An antibody Fv against a Clostridiales HPt domain

The surface covered by this antibody Fv was a mostly helical face of an HPt domain-containing protein from a Clostridiales bacterium, together with adjoining loops. It mixed hydrophobic side chains with polar and charged ones. All structures and outcomes described here were computed predictions, and none was checked by experiment.

Target sequence: MTIEQCYAQMGGSFAEVSARLPSTRLIEKFVRKFPEDPSYGQLKQALAENCLADAFRAAHTLKGVAANLSFASLRRSASDLTELLRHAEGIPAQAQALFAQVTRDYEATLAAISQLD

Starting heavy and light chains: VH: QVQLVQSGAEVKKPGSSVKVSCKASGGSIFYSLISWVRQAPGQGLEWMGWIFLYIDEENYAQKFQGRVIITADESSNTAYMELNSLKSEDTAVYYCAKHPFLRLGGFLLAPDPERAIWGQGTMVTVSS VL: DIVLTQTPLSLPVSLGDQASISCRSSQSLPPEIQIETFHWYLQKPGQSPKLLIYKASNRASGVPDRFSGSGSGTDFTLKISRVEAEDLGVYFCSQYSEDLRITFGAGTKLELK

A model of the two together, with the target as the first chain:
Amino acid sequence: MTIEQCYAQMGGSFAEVSARLPSTRLIEKFVRKFPEDPSYGQLKQALAENCLADAFRAAHTLKGVAANLSFASLRRSASDLTELLRHAEGIPAQAQALFAQVTRDYEATLAAISQLD
Amino acid sequence: QVQLVQSGAEVKKPGSSVKVSCKASGGSIFYSLISWVRQAPGQGLEWMGWIFLYIDEENYAQKFQGRVIITADESSNTAYMELNSLKSEDTAVYYCAKHPFLRLGGFLLAPDPERAIWGQGTMVTVSS
Amino acid sequence: DIVLTQTPLSLPVSLGDQASISCRSSQSLPPEIQIETFHWYLQKPGQSPKLLIYKASNRASGVPDRFSGSGSGTDFTLKISRVEAEDLGVYFCSQYSEDLRITFGAGTKLELK
């Protein structure tokens, strides 16, 4: 699977990331490091522990990493959760559904990355 | 304040080798591409290669392939350039340059060219 | 590798003149990608090169607004609206490839007539 096909499978934008990282080799190297980012795990933990501040911080970080790599689907789901949490006084009930979408997009992203040649 | 400090001037005989050091006084070199560029007297800038520890890669200009070895030691925050089989035409000032990236934690983002910095240069003279 | 063709190689001026330096890239990439990889440097006598313009048109910190950069396709231009004595030196264009291989133009010496 090429890096372009990887982006298509995860719902990302290769055209957008190429404008910021005009090196296909560099894009691939940075994409392969994405599974090492702790934000998703931290988000999952914070939501399980009902820790709003940590959940917001992790969601916001995950959104930032996804935005920079132009993982458009994951960026969108992480952004939706980030905005739900931004001014909340506790973790809203809707967070579970939005986190489920983040999980689906995150797992699709990892699956696509695992198939890079 | 981030600085790159290079080792002192060297006088070498043809056929020998030189190793120039480049120590960064702030910010880890692990997250930056460290390039080496030389300038012969009265001449332009000539890229020699780089090391990028974050992706565990080196890259060399074709002209220097096989003669140049670029290394780095993260613990001392120092990069090195070794040029072998020296000739009189290798007489030049040798610069290191640090090309940082925007960062989010331990994850690199886009290049940050505005924060690139250069060392003061190291004169290497090759004469018999 | 990218070839950068810089013109002129020598640019004699009087103080207060407008100056224009051109750089043409052999790299064939979409214009927005070309811009992201292209920079200008100034090297004053006895000094290391210093970043002047990054990403074709952005002035580095401390660079006066009399300096401007632009690009169109593979053609890039650096302009100085009113040359001052501190602007004298050698200007280099620079660009990196998809593999991050770096190329410099041959340089333009801005000097007094």

Numbering runs sequentially along each chain. Binder residues are labelled heavy or light, and other residues belong to the target. Each trial edited the best design so far, the incumbent, which was initially the starting design.

Trial 1 combined heavy I55E with light I33Q. Heavy Ile55 had rested against the target's Lys29 and Phe30, and light Ile33 against Pro22. The pair made for a much worse predicted binder. The variant had no reliable placement on the target, so its contacts could not be read. Both edits made a hydrophobic contact polar, and either could have been responsible.

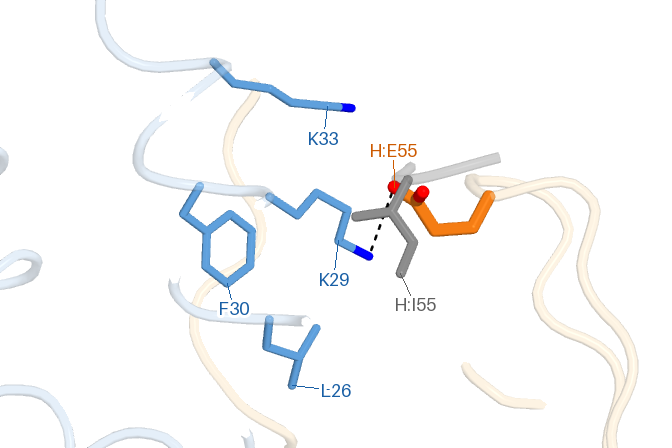
Heavy I55E beside Leu26, Lys29, Phe30 and Lys33, with the old side chain gray, the new one orange and target residues blue. The close-ups each come from a single predicted structure, whose polar contacts are dashed; the description keeps to bonds found in a majority of the models.

Trial 2 made heavy Y54E and light L100V. Heavy Tyr54 had lain against Phe30 and Lys33, with a backbone hydrogen bond to Lys33, while light Leu100 met Leu26. Once these edits were made, the modelled interaction was severely undermined, and no trustworthy pose emerged. Glutamate lacks tyrosine's broad ring and valine is shorter than leucine, so both sites may have lost packing.

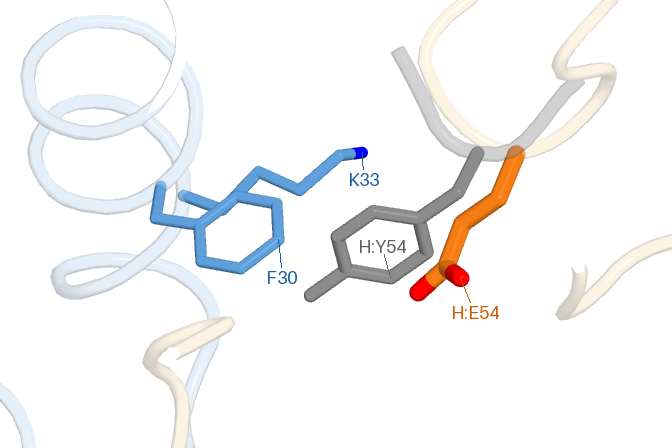
Heavy Y54E, overlaid on the earlier pose, with Phe30 and Lys33.

Trial 3 brought heavy I55F, L104I and L109H, with light I33N. Heavy Ile55 had contacted Lys29 and Phe30; heavy Leu104, Thr61, Gly64 and Val65; heavy Leu109, Asn68; and light Ile33, Pro22. The predicted effect was that binding became neither stronger nor weaker, and the incumbent stayed. Heavy Phe55 kept the old partners and added Lys33, heavy His109 hydrogen-bonded to Asn68, and light Asn33 still met Pro22. Heavy Ile104, however, held only Gly64, and heavy Phe52 lost Phe30. Gains and losses plausibly cancelled.

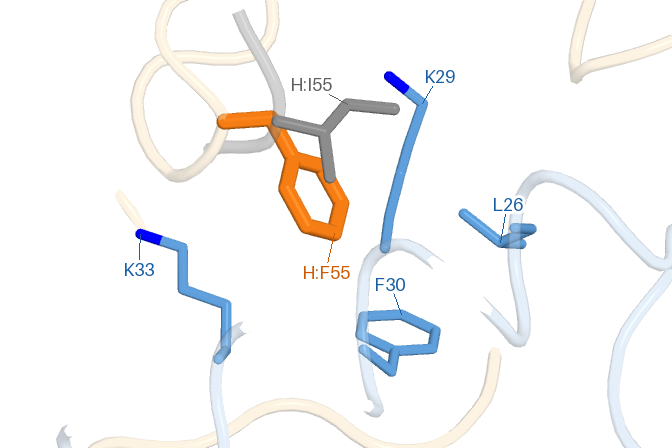
Heavy I55F among Leu26, Lys29, Phe30 and Lys33.

Trial 4 joined heavy Y54N to light E98G, D99N and L100F. Heavy Tyr54 had engaged Phe30 and Lys33, light Glu98 had a backbone hydrogen bond to Ser23, light Asp99 grazed Arg25, and light Leu100 met Leu26. Introducing these edits lowered the predicted affinity. The binder shifted: light Asn99 formed a backbone hydrogen bond with Ser18 and, like light Phe100, settled against Pro22. Heavy Asn54 only brushed Lys29, and heavy Phe52 and Ile55 both left Phe30. The new loop contacts apparently did not repay the loss around that ring.

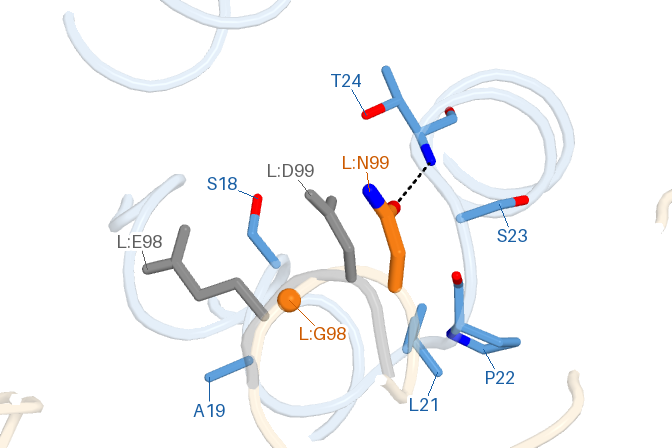
Light D99N and E98G near Ser18, Ala19, Pro22 and Ser23, with the old binder overlaid on the new pose.

Trial 5 paired heavy I55E with light I33N, replacing the isoleucines that met Lys29 and Phe30, and Pro22, respectively. Against the target, this made for a far worse predicted binder, with no dependable pose. Light I33N had been tolerated in trial 3, so suspicion fell on heavy I55E, as it now did for trial 1. Despite the nearby lysines, a carboxylate is probably costly to bury against Phe30.

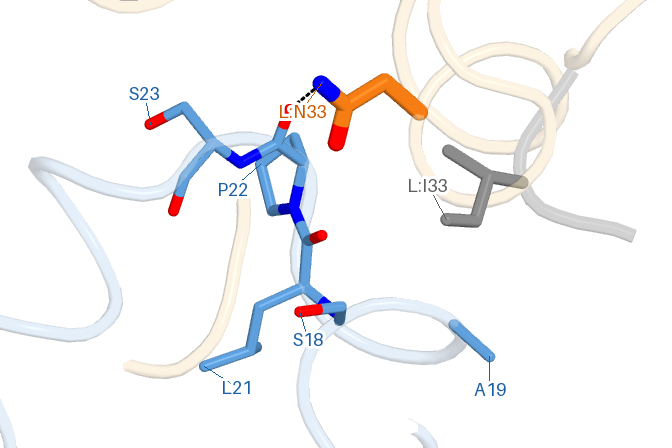
Light I33N beside Leu21, Pro22 and Ser23.

Trial 6 made heavy Y54S and L109F, where the tyrosine had covered Phe30 and Lys33 and the leucine had touched Asn68. With both in place, the computed interaction was badly undermined, and the binder could not be placed with confidence. Serine would leave most of the tyrosine's space empty, although crowding by the new phenylalanine could not be excluded.

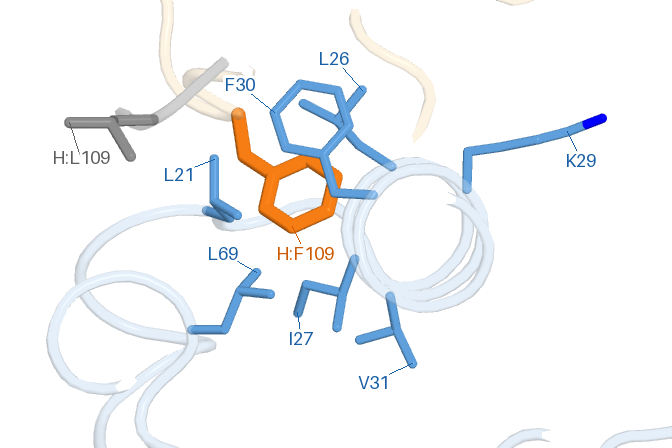
Heavy L109F, overlaid on the earlier pose, near Leu21, Leu26, Phe30 and Leu69.

Trial 7 combined heavy E57D with light S97T. Heavy Glu57 had formed salt bridges with Arg25 and Lys29, whereas light Ser97 had no lasting contact. The predicted effect was weaker binding. Heavy Asp57 kept only the bridge to Arg25, light Thr97 grazed Pro22, and light Glu98 lost its hydrogen bond to Ser23. Aspartate has glutamate's charge but is one carbon shorter, and probably could not reach both partners. The light-chain edit may have contributed too.

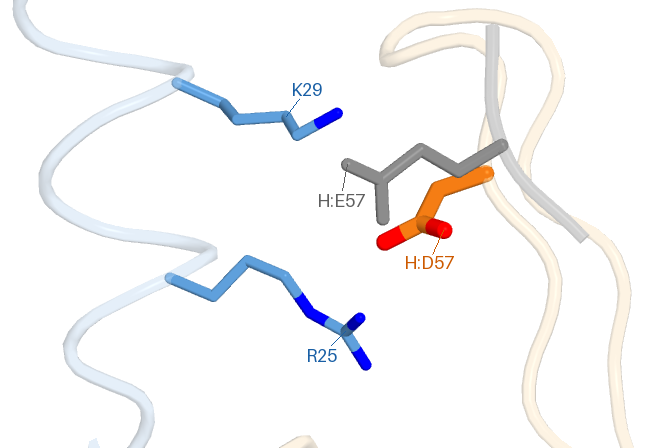
Heavy E57D with Arg25 and Lys29.

Trial 8 made heavy Y54H, L104I and F107L, with light L100P. Heavy Tyr54 had met Phe30 and Lys33; heavy Leu104, Thr61, Gly64 and Val65; heavy Phe107, Lys33, Phe34, Val65 and Leu69; and light Leu100, Leu26. Introducing the set sharply lowered the predicted affinity and left no credible pose. Heavy L104I had been tolerated earlier, so the likelier causes were the smaller replacements for the aromatics or proline's constraint on the light-chain loop.

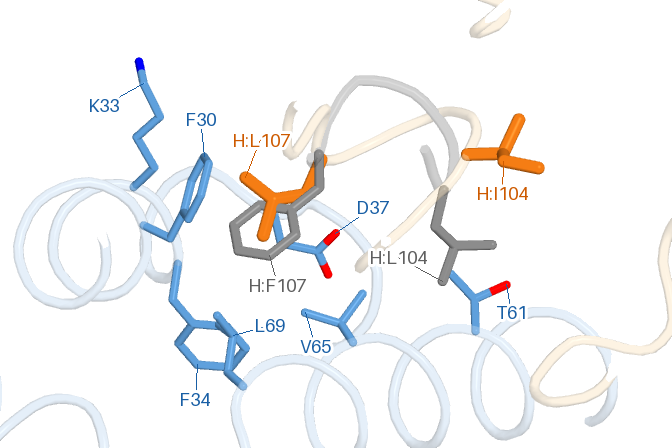
Heavy F107L and L104I near Phe30, Lys33, Phe34, Thr61, Val65 and Leu69.

Trial 9 paired heavy R103F with light Y96S. Heavy Arg103 had made no persistent contact, and light Tyr96 had leaned on Pro22. These edits made for a better predicted binder, which became the incumbent. The pose shifted, with heavy Phe103 just brushing Gly64 and Asn68 and light Ser96 free of the target. Heavy Tyr54 now hydrogen-bonded to Asp37 instead of Lys33, and heavy Phe101 left Leu26. The edited residues' contacts did not explain the gain; the pair may have allowed a better overall seating.

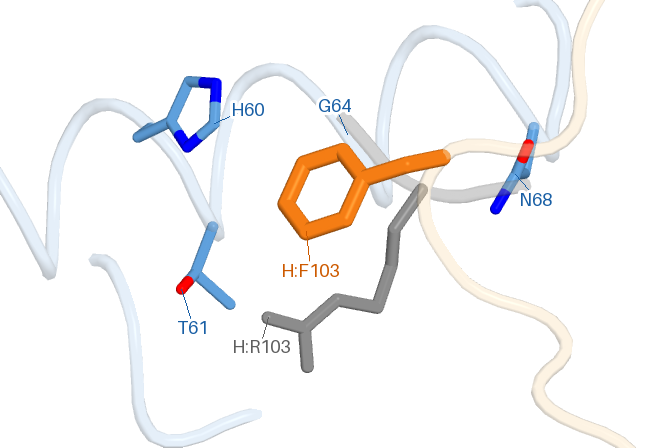
Heavy R103F near His60, Thr61, Gly64 and Asn68, with the old binder overlaid on the new pose.

Trial 10 added heavy F30Y, Y54Q, F103L and G106S to that design. Heavy Phe30 and Gly106 had no regular contacts, heavy Phe103 skimmed Gly64 and Asn68, and heavy Tyr54 engaged the target's Phe30, Lys33 and Asp37. Once the edits were made, the predicted interaction was greatly undermined, with no reliable pose. Glutamine can hydrogen-bond but offers no ring, so losing the tyrosine was a plausible cause, though not an isolated one.

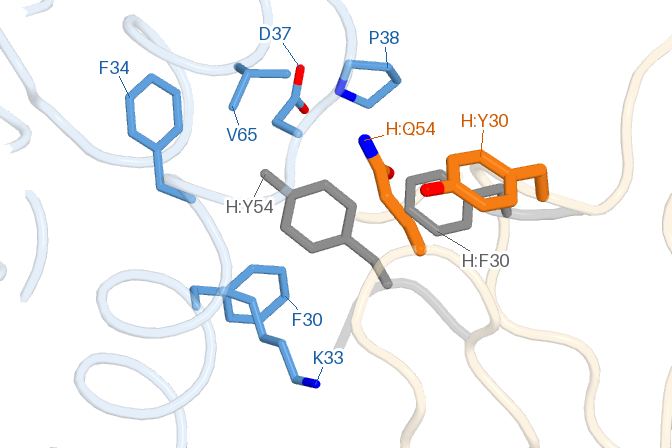
Heavy Y54Q and F30Y, overlaid on the earlier pose, near the target's Phe30, Lys33 and Asp37.

Trial 11 made heavy L102E, L104A, L108Q and P111L. In the incumbent, heavy Leu102 grazed Asn68 and heavy Leu108 lay against Arg20, while heavy Leu104 and Pro111 no longer held the target. The predicted effect was much stronger binding, and all these edits were carried forward. Heavy Glu102 rested on Thr61, heavy Gln108 only skimmed Arg20, and heavy Ala104 and Leu111 made no stable contact. Elsewhere, heavy Tyr31 gained Asp37 and heavy Phe101 gained Val65. Shedding poorly buried leucines may have helped this CDR-H3 loop settle, but no single edit could be credited.

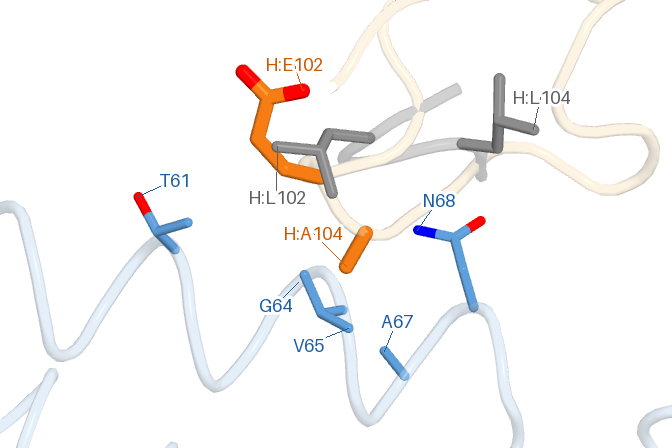
Heavy L102E and L104A near Thr61, Gly64, Val65 and Asn68.

Trial 12 made heavy D56P, F101L, F103I and F107Y. Heavy Asp56 had brushed Lys33, and heavy Phe107, Arg20. Heavy Phe103 now sat on His60, while heavy Phe101 spanned Phe30, Val65 and Asn68, with a backbone hydrogen bond to the last. Introducing these edits steeply lowered the expected affinity, and no convincing pose remained. The smaller aliphatic side chains may not have filled the space left by the rings, and proline could have distorted CDR-H2.

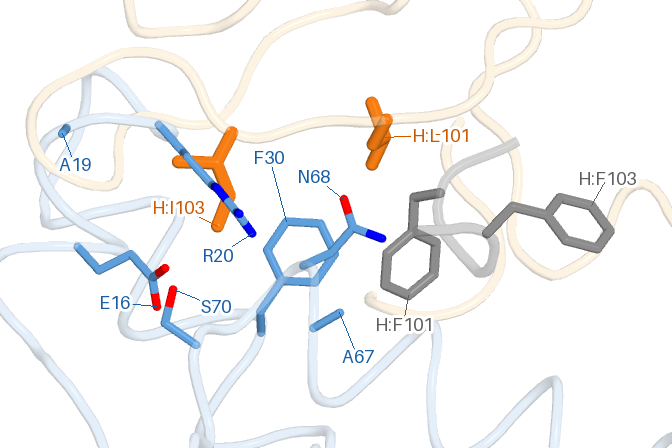
Heavy F101L and F103I, overlaid on the earlier pose, near Arg20, Phe30, Ala67 and Asn68.

Trial 13 combined heavy I55T with light I33L. Heavy Ile55 still met Lys29 and Phe30, and light Ile33 touched Arg20 and Pro22. The pair made for a far worse predicted binder that could not be reliably positioned. The light edit conserved hydrophobicity, so the smaller, more polar threonine beside Phe30 was the likelier cause.

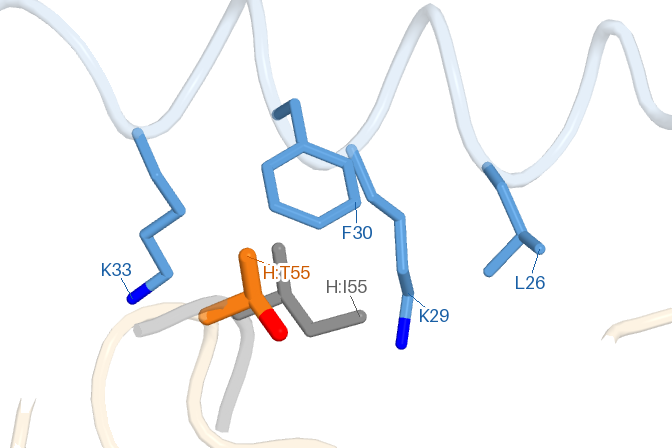
Heavy I55T, overlaid on the earlier pose, with Leu26, Lys29, Phe30 and Lys33.

Trial 14 made heavy F52M, I55N and L109W, with light E98Y. All the replaced heavy residues had touched Phe30, with heavy Ile55 also meeting Lys29 and heavy Leu109 reaching Leu21 and Asn68. Light Glu98 had lain against Pro22. Once these edits were made, the modelled interaction was severely undermined, leaving no dependable pose. Changing ring shape, polarity and bulk together probably spoiled the fit around Phe30.

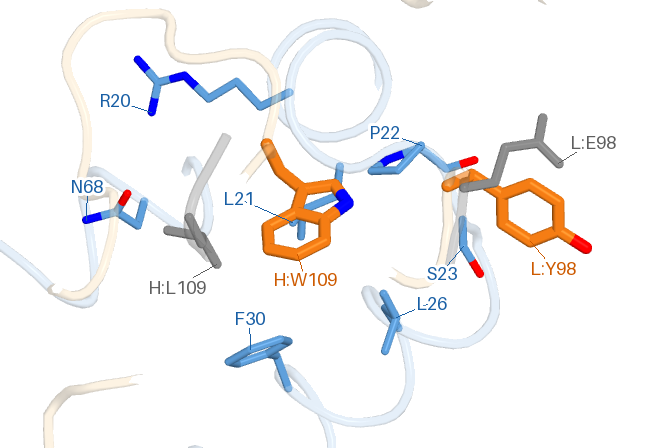
Heavy L109W and light E98Y, overlaid on the earlier pose, near Leu21, Pro22, Phe30 and Asn68.

The best design overall came from trial 11 and was predicted to bind far better than the start, with a confidently modelled interface. It carried heavy L102E, R103F, L104A, L108Q and P111L, and light Y96S.

Final heavy and light chains: VH: QVQLVQSGAEVKKPGSSVKVSCKASGGSIFYSLISWVRQAPGQGLEWMGWIFLYIDEENYAQKFQGRVIITADESSNTAYMELNSLKSEDTAVYYCAKHPFEFAGGFQLALDPERAIWGQGTMVTVSS VL: DIVLTQTPLSLPVSLGDQASISCRSSQSLPPEIQIETFHWYLQKPGQSPKLLIYKASNRASGVPDRFSGSGSGTDFTLKISRVEAEDLGVYFCSQSSEDLRITFGAGTKLELK

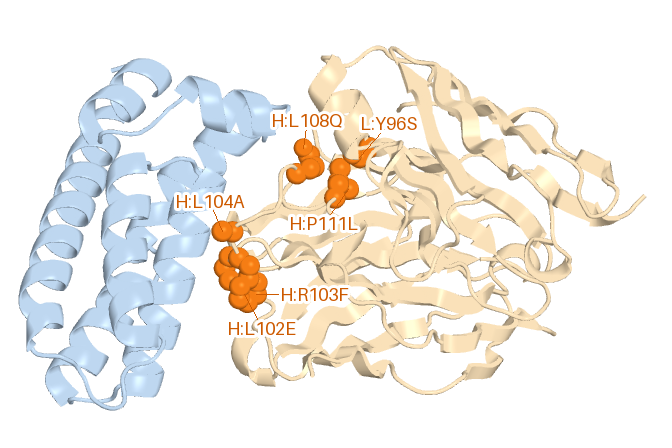
The final complex, with the target pale blue, the binder pale orange and side chains that differ from the start as orange spheres.

The predictions favored a hydrophobic enclosure for the target's Phe30, built from heavy Phe52, Tyr54, Ile55, Phe101 and Leu109. Heavy position 54 appeared to need its tyrosine, which also hydrogen-bonded to Asp37, as did heavy Tyr31. Heavy position 55 suited a sizeable hydrophobic side chain, either isoleucine or phenylalanine. Around this core, the models favored acids able to reach the basic residues: heavy Glu57 for Arg25 and Lys29, and light Asp99 for Arg25. Heavy Glu102 and Phe103 covered Thr61 and His60, light Ile33 and Glu98 met Pro22, and light Leu100 supplied a hydrophobic partner for Leu26.

The predictions argued against polar or charged side chains at heavy 55, replacing the tyrosine at heavy 54, shortening the acid at heavy 57, and stripping the rings from heavy 101 and 103. Because edits always came in groups, each of these warnings remained an inference. The most promising room for change lay in CDR-H3 positions that had little contact with the target.